Biochemist: The target is quercetin 2,3-dioxygenase from an Acidobacteriaceae bacterium: MTIHADSSDTAGQFAMLELEGSTGGEPPLHVHRNEDEFFLVLEGRLKVLRGTEELMLEAGDSAFLPRNIAHTFKIVSKRARFLNCITPAGFEQFFRDLGQAAGPDGVLREPGKPFSTEEMIRLAGLYACTLMP

The starting minibinder is: SDDDRRERRFEAFLDFAEDFVEDFRDVLTRIIDDLDDDQLEELFAFMKAQMVDMFREFGRDEDDEFYEAFREQLRELRDFFNEFRRRR

Predicted starting complex, target first:
């Protein structure tokens, strides 16, 4: 995952992320209270659940994911790569905390130790994101 | 006064809009080679919609001067986007 711009780059106005991966590592259904998201698929295919809608996105396709509406995605191709624009900025720090092995309270964890479901829920909650595993 | 507070809010909004355009220019410079023309149009449409939403949140009592200043920022965003398309 690449963070092209974060809150400090944009005075909090937006963040721009690039995500790349294979099927199996996707998030559970979740709701952001503070941020909208915009997905733009660069490679591969995603299945996006947005509220009760199911969208199939191929390269070149996009989807707007409003705050306060539950969403998730599944990578349905071998690999996928997509942009995620987050407005306003802020939630990108969740991914930094996750990649830096920080716990829900900001305390560093041992490298390589996976987050438990409870830890992930707590960490996401610090950024006003409700996971619905 | 209420007029003074409204003017300060509008000036703050225009500063955010100018910063938004410059910040997006910086990001686009880093990712332009990864996007085709359709992807660029979708990203532009989304970013423009965000600027319009910020303007709507400003309020209902703008005058022509503030409106034209905001339209200038929208034009700069479109011109910048077209410049990147042509450079590819």
């Amino acid at each position: 995952m690449t963070i092209h711009a974060d809150s400090s780059d944009t005075a909090g106005q937006f963040a721009m992320l690039e995500l790349e991966g294979s099927t199996g590592g996707e998030p559970p259904l979740h709701v952001h209270r503070n941020e909208d998201e915009f997905f733009l698929v660069l490679e591969g295919r995603l299945k996006v659940l947005r509220g009760t809608e199911e969208l199939m996105l191929e390269a070149g396709d996009s989807a707007f994911l409003p705050r306060n509406i539950a969403h998730t995605f599944k990578i349905v191709s071998k690999r996928a790569r997509f942009l995620n624009c987050i407005t306003p900025a802020g939630f990108e720090q969740f991914f930094r905390d996750l990649g830096q092995a920080a716990g829900p309270d900001g305390v560093l964890r041992e490298p390589g130790k996976p987050f438990s479901t409870e830890e992930m829920i707590r960490l996401a909650g610090l950024y006003a994101c409700t996971l619905m595993p | 006064s209420d007029d003074d507070r409204r003017e300060r809010r509008f000036e703050a909004f225009l500063d955010f809009a100018e910063d938004f355009v410059e910040d997006f220019r910086d990001v686009l410079t880093r990712i332009i080679d990864d996007l085709d023309d359709d992807q660029l149009e979708e990203l532009f449409a989304f970013m423009k919609a965000q600027m319009v939403d910020m303007f709507r949140e400003f309020g209902r009592d703008e005058d022509d001067e503030f409106y034209e200043a905001f339209r200038e920022q929208l034009r700069e965003l479109r011109d910048f986007f077209n410049e990147f398309r042509r450079r590819r």

Structural biologist: Every structure here is predicted, and each verdict on binding is computed from those structures rather than measured.

Biochemist: Does the R30H+I31Y+D34Q candidate outperform the starting sequence at binding?

Structural biologist: No, it is predicted to underperform. In the binder's first helix, Arg30 hydrogen-bonds to the backbone of target His4, Ile31 rests against that histidine, and Asp34 forms a salt bridge with target Arg81. The edits shorten the first side chain, enlarge the second and neutralize the third. No reliable pose emerges, so the blame can't be divided. The starting design remains the parent sequence.

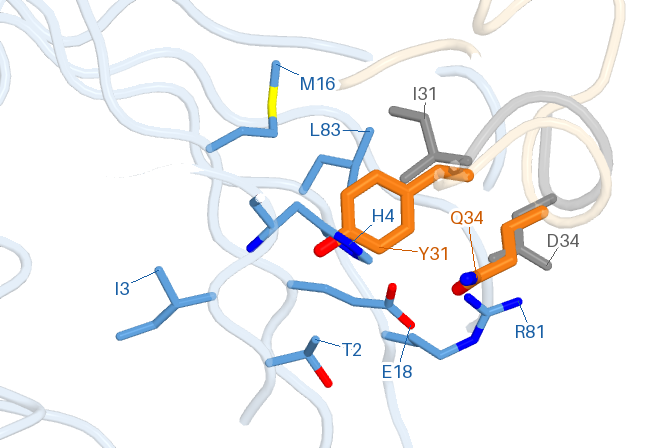
I31Y and D34Q overlaid on the parent's pose near His4, Glu18 and Arg81, with old side chains gray, new ones orange and target residues blue. Only one of the repeated predictions is pictured each time, with dashes for its possible hydrogen bonds; the text follows the consensus of the predictions, so the two can differ.

Biochemist: If D23F+V27P+E42I were made, would binding suffer?

Structural biologist: Yes, binding is predicted to suffer. The binder's Asp23 lies against target Thr10 and Phe14, its Val27 against Phe14 and Met16, and its Glu42, in the second helix, hydrogen-bonds to Ser62. The candidate has no dependable placement. A mid-helix proline is a plausible culprit because it interrupts backbone hydrogen bonding, but the other edits could contribute.

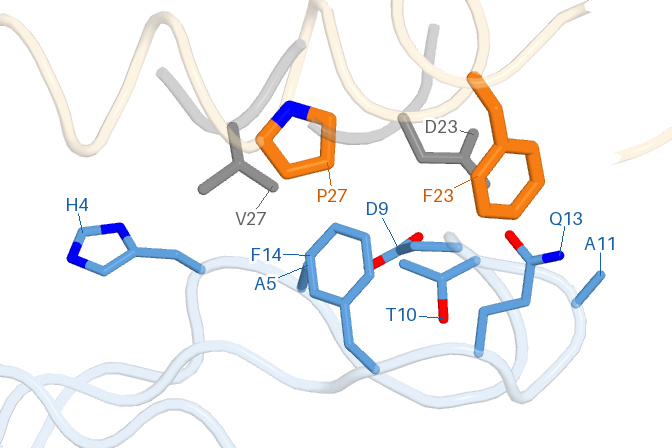
D23F and V27P overlaid on the parent's pose near target Thr10 and Phe14.

Biochemist: I'm thinking about F46H. Is it worth it?

Structural biologist: Probably not; binding is predicted to fall. Phe46, in the binder's second helix, covers a largely hydrophobic patch of target strands made of Phe38, Phe64, Cys85 and Thr87. With histidine, the model cannot settle on a pose. I infer that this parent depends on that packing too much to accept a smaller, more polar ring.

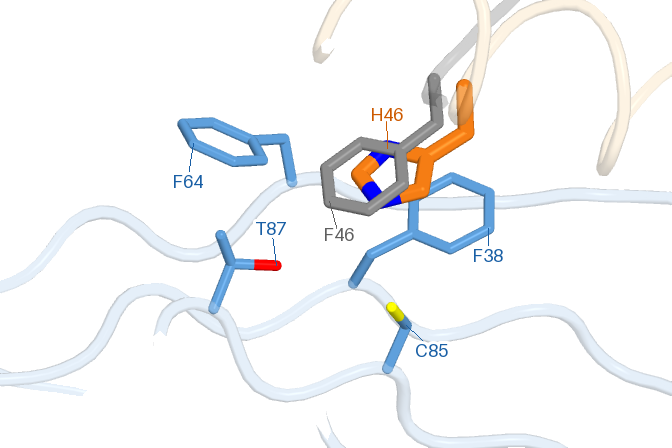
F46H beside target Phe38, Phe64, Cys85 and Thr87.

Biochemist: Is R30K+Q39M+Q73Y better, worse or the same as the parent sequence?

Structural biologist: Better, by prediction, and it becomes the parent sequence. The binder's Lys30 keeps the hydrogen bond to the backbone of target His4. In the second helix, Gln39 touched target Leu40 and Gly60 and hydrogen-bonded to the backbone of Val41. Met39 gives up that bond but adds Leu42 and Ala59, nonpolar neighbors that suit it. Position 73, in the third helix, makes no lasting contact either way.

Elsewhere, binder Ile31 reaches target Leu83, and binder Glu42 and Leu43 reach Leu40, while Phe46's packing and Gln50's hydrogen bond with target Thr87 disappear. Methionine is an appealing explanation, but it isn't isolated.

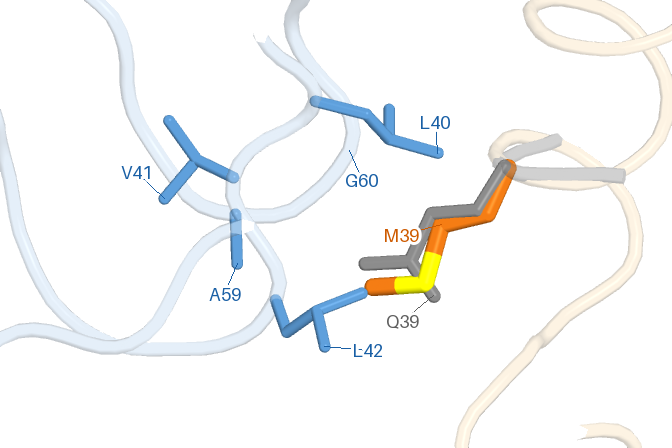
Q39M among target Leu40, Val41, Leu42, Ala59 and Gly60.

Biochemist: Does K30D+E42D outperform the parent sequence?

Structural biologist: No, it is predicted to underperform by a wide margin, with no credible pose. Aspartate at binder position 30 reverses the charge and cannot donate lysine's hydrogen bond to the backbone of target His4. At 42 it shortens a side chain that touched target Leu40 and hydrogen-bonded to Ser62. Either change could matter.

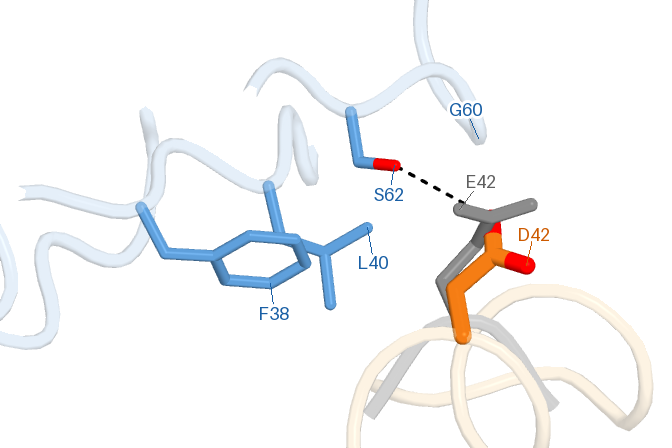
E42D near target Phe38, Leu40 and Ser62.

Biochemist: Would binding suffer with D23G?

Structural biologist: No, predicted binding actually improves, so this edit is carried forward. The binder's Asp23 pressed on target Thr10 and Phe14, whereas glycine only grazes those and Asp9. Binder Asp19 gains contact with target Ala11, and Met47 with Phe14, although binder Phe24, Ile31 and Met39 lose Met16, Leu83 and Leu40, respectively. Removing a carboxylate from beside an aromatic ring and the acidic Asp9 may outweigh glycine's usual cost in a helix.

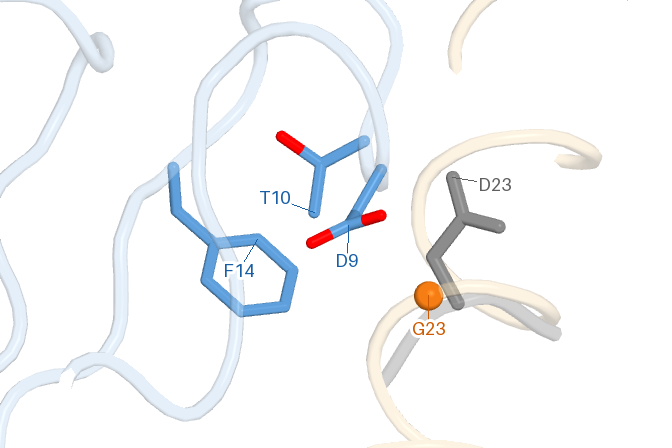
D23G beside target Asp9, Thr10 and Phe14.

Biochemist: Is F24Y+D34E+F46L worth making?

Structural biologist: Probably not; a drop in binding is expected. The binder's Tyr24 meets target Phe14 more fully than phenylalanine did, and Glu34 keeps the Arg81 salt bridge while avoiding the like-charged Glu18. Leu46, however, holds only target Phe38 and Cys85, losing Phe64. Binder Met47 also leaves Phe14, though Met39 regains Leu40 and Gln50 regains Thr87. Losing the ring at 46 may be the cost, but the edits aren't separated.

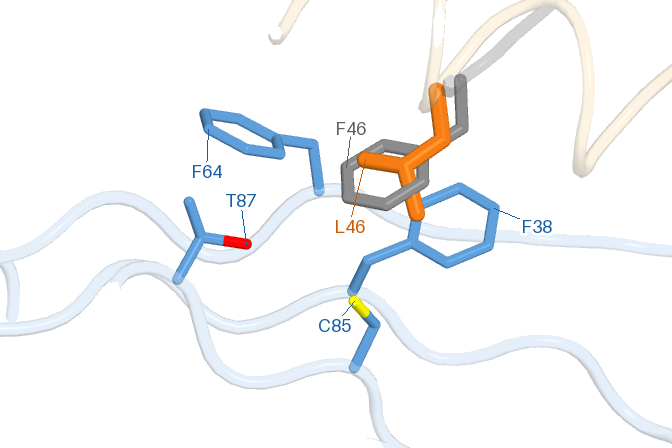
F46L facing target Phe38, Phe64, Cys85 and Thr87.

Biochemist: Is F20Y better, worse or the same?

Structural biologist: About the same in the prediction, so the parent sequence stays. Phe20, in the binder's first helix, lies against target Gln13 and Phe14. Tyrosine keeps only Phe14, while binder Asp19 picks up Gln13 and Met47 loses Phe14. The ring seems to do much the same job, and its hydroxyl finds no partner.

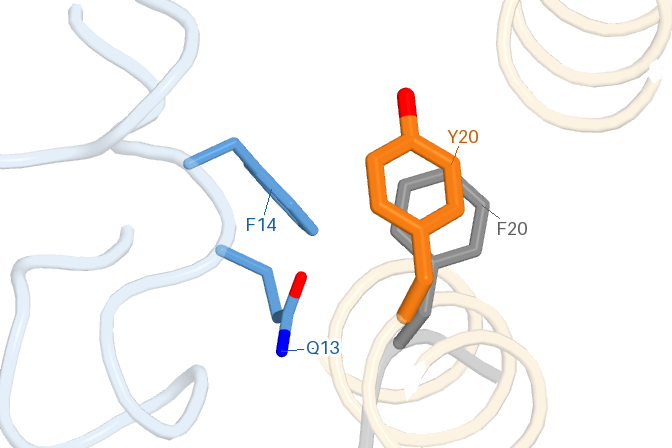
F20Y next to target Gln13 and Phe14.

Biochemist: Does L43F outperform the parent sequence?

Structural biologist: No, it is predicted to bind less well. Leu43, in the binder's second helix, only brushes target Met16, Phe38 and Leu40. Phenylalanine packs against all three and Leu83 too, while binder Met47 loses target Phe14. The contacts don't readily explain the decline; perhaps the larger ring crowds its surroundings.

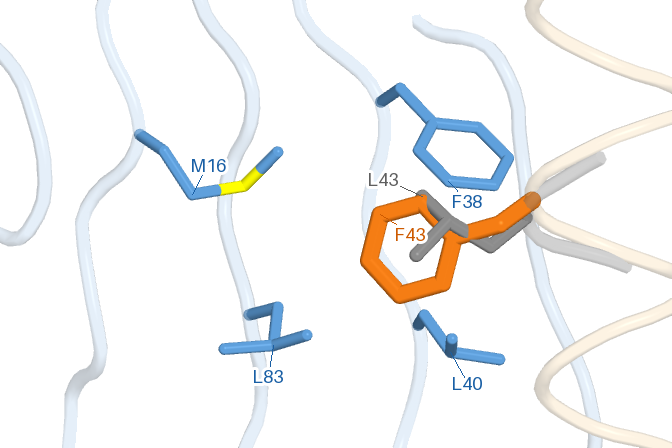
L43F among target Met16, Phe38, Leu40 and Leu83.

Biochemist: If D34E+F66I were made, would binding suffer?

Structural biologist: No, it is expected to hold steady, and the parent sequence is unchanged. The binder's Glu34, like the aspartate, pairs with target Arg81 and sits near the like-charged Glu18. Position 66, in the third helix, has no consistent target contact with either residue. Both acids appear to serve at 34.

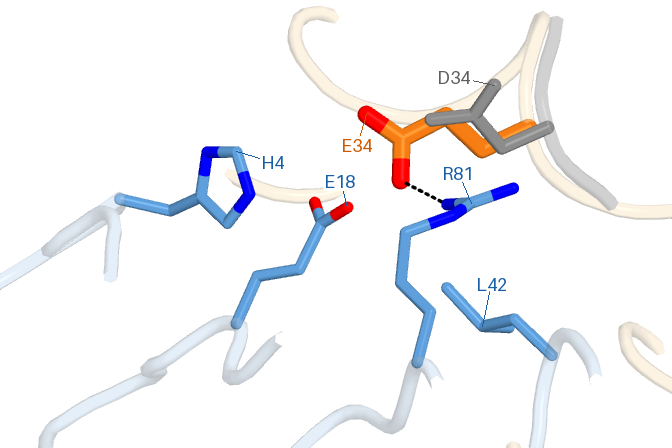
D34E near target Glu18 and Arg81.

Biochemist: What about E42A? Is it worth it?

Structural biologist: Not for binding; little change is expected, so Glu42 stays in the binder. It touches target Leu40 and hydrogen-bonds to Ser62, whereas alanine scarcely reaches those or Phe38. Meanwhile, binder Ile31 recovers target Leu83, and Met39 recovers Leu40. The hydrogen bond looks dispensable here, possibly because that packing compensates.

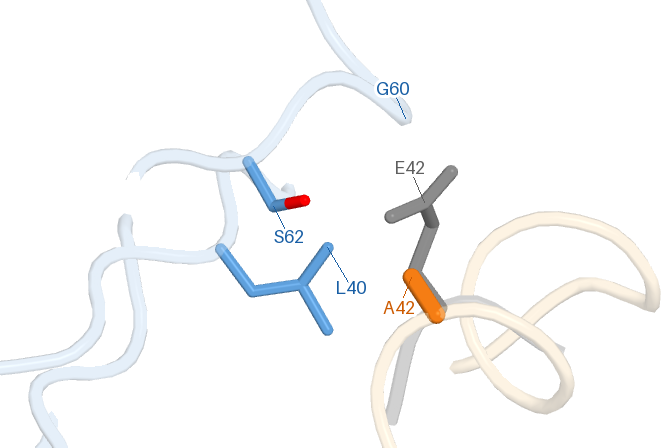
E42A near target Leu40, Gly60 and Ser62.

Biochemist: Is F16N better, worse or the same as the parent sequence?

Structural biologist: Better, according to the model, and it is the new parent sequence. Phe16, in the binder's first helix, simply leans on Gln13 in a target loop. Asparagine keeps that contact and adds a hydrogen bond, although binder Met47 loses target Phe14. An amide probably suits this polar partner better than a hydrophobic ring does.

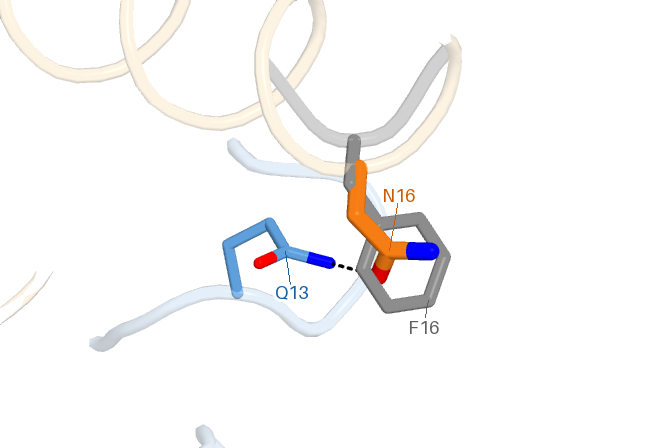
F16N beside target Gln13.

Biochemist: Does F24S+F46H outperform that parent?

Structural biologist: Yes, it is predicted to outperform, and both edits are kept. The binder's Phe24 was by now packing against target Phe14, which serine hardly touches. His46 retains phenylalanine's contacts with target Phe38, Phe64 and Cys85. Binder Met47 returns to Phe14, and Asp19 gains Gln13.

F46H alone lowered predicted binding in the starting design, so its effect seems to depend on the surrounding sequence. The smaller residue at 24 might make room for Met47, but neither edit can be credited individually.

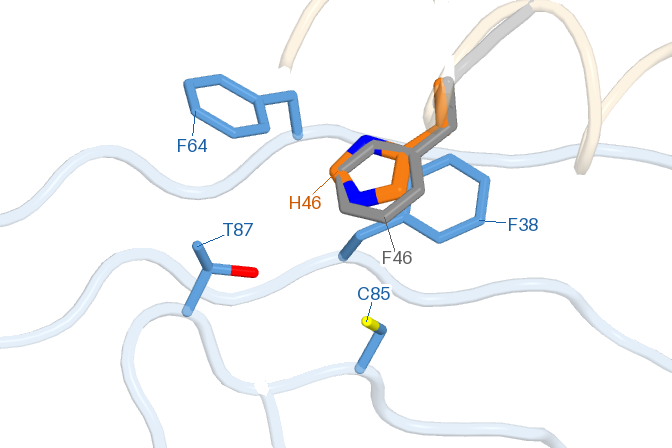
F46H against target Phe38, Phe64, Cys85 and Thr87.

Biochemist: Would F20Y+V27A+D34E make binding suffer?

Structural biologist: Yes, predicted binding suffers badly, and no trustworthy pose remains. In the parent, binder Phe20 contacts target Gln13 and Phe14, Val27 contacts Phe14 and Met16, and Asp34 pairs with Arg81. F20Y and D34E each appeared in a candidate with little predicted change, so suspicion falls on trimming the valine.

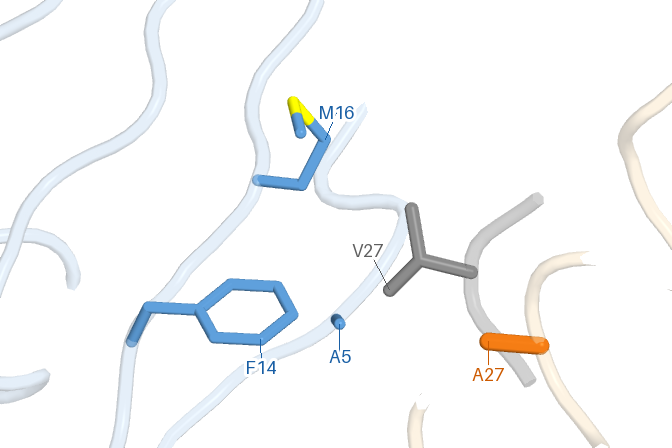
V27A overlaid on the parent's pose near target Ala5, Phe14 and Met16.

Biochemist: And is V27A worth making by itself?

Structural biologist: Probably not; binding is predicted to fall sharply. The binder's Val27 spans target Phe14 and Met16, but alanine reaches only Met16. Binder Met39 also loses target Ala59. This isolates a large cost for removing just two methyl groups, which suggests that valine fills an important hydrophobic space.

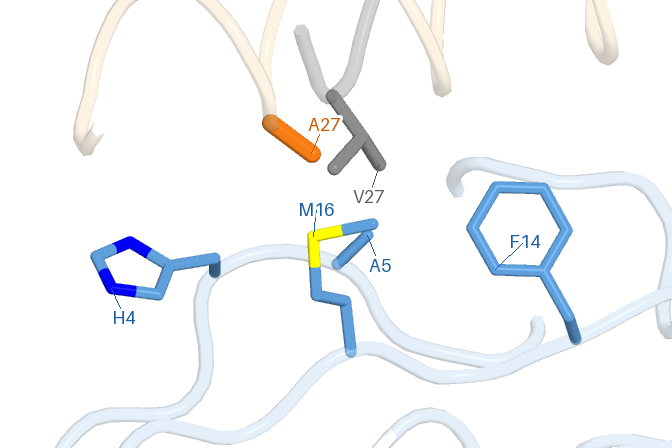
V27A beside target His4, Ala5, Phe14 and Met16.

Biochemist: Is F20Y+D38R better, worse or the same?

Structural biologist: Better in the prediction, and it becomes the parent sequence. The binder's Tyr20 keeps the contacts with target Gln13 and Phe14. Asp38, in the second helix, had no stable partner, but arginine lies against target Gly60, hydrogen-bonds to its backbone and forms a salt bridge with Asp61. A long, positive side chain suits that acidic spot. Arg38 is the likelier source of the gain, though it is never tried alone.

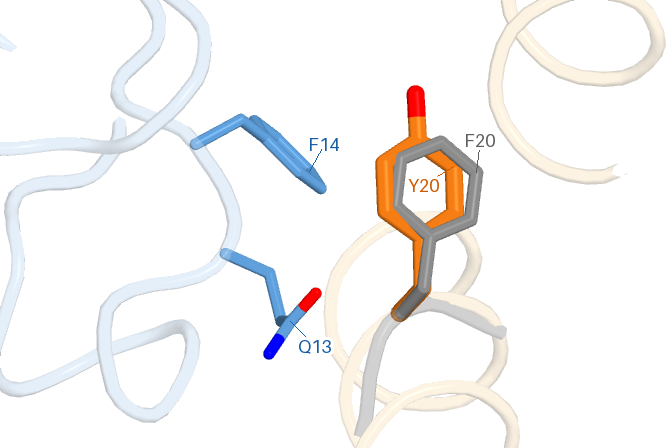
F20Y alongside target Gln13 and Phe14.

Biochemist: Does D19A outperform the parent sequence?

Structural biologist: No, they are predicted to perform alike, so the edit is not kept. Asp19, in the binder's first helix, rests on target Ala11 and Gln13, while alanine only skims those and Thr10. That packing apparently contributes little.

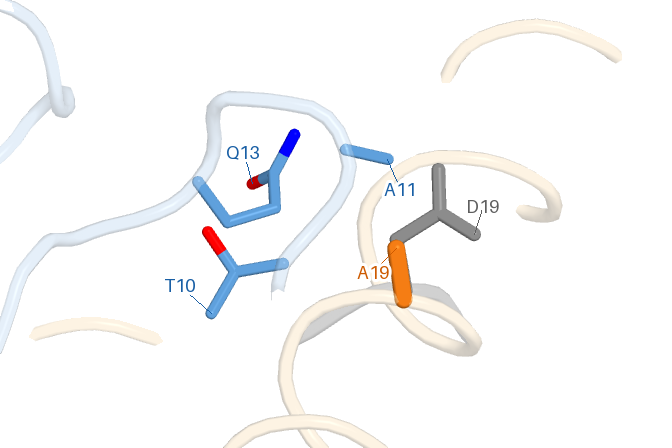
D19A near target Thr10, Ala11 and Gln13.

Biochemist: Which design is best overall?

Structural biologist: The one carrying F16N+F20Y+D23G+F24S+R30K+D38R+Q39M+F46H+Q73Y. It has a confidently modelled interface and is predicted to bind far better than the start. Its sequence is: SDDDRRERRFEAFLDNAEDYVEGSRDVLTKIIDDLDDRMLEELFAHMKAQMVDMFREFGRDEDDEFYEAFREYLRELRDFFNEFRRRR

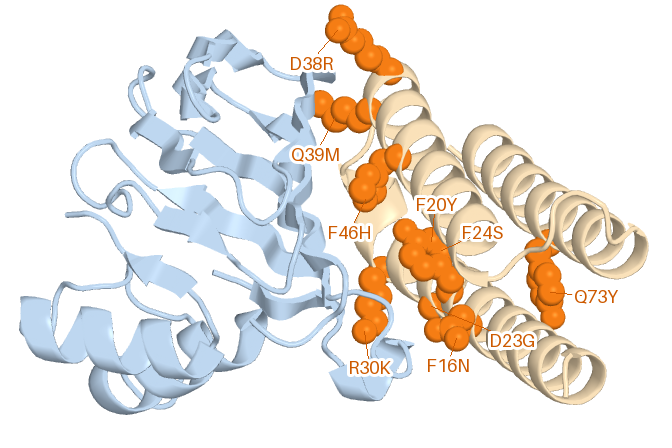
The whole final complex, with the target pale blue, the binder pale orange and side chains that differ from the start as orange spheres.

Biochemist: What does this target want from a binder?

Structural biologist: Along the binder's first helix, the predictions favor valine at 27 against target Phe14 and Met16, an aromatic ring at 20, asparagine at 16 for target Gln13, and glycine over aspartate at 23. The best design also has a small residue at 24, a lysine donor at 30 for the His4 backbone, isoleucine at 31 against His4, and an acid at 34 for Arg81, though none of these is isolated.

Along the second helix, they favor designs with arginine at 38 for target Gly60 and Asp61, methionine at 39 for the patch around Leu40 and Leu42, and a ring at 46 over Phe38 and Phe64, with histidine's success depending on context. Binder Met47 adds packing against target Phe14, while positions 19 and 42 each tolerate alanine.

The predictions argue most clearly against shrinking binder Val27, and also against phenylalanine at 43. Proline at 27, aspartate at 30 and leucine at 46 deserve caution, though each appears only alongside other edits.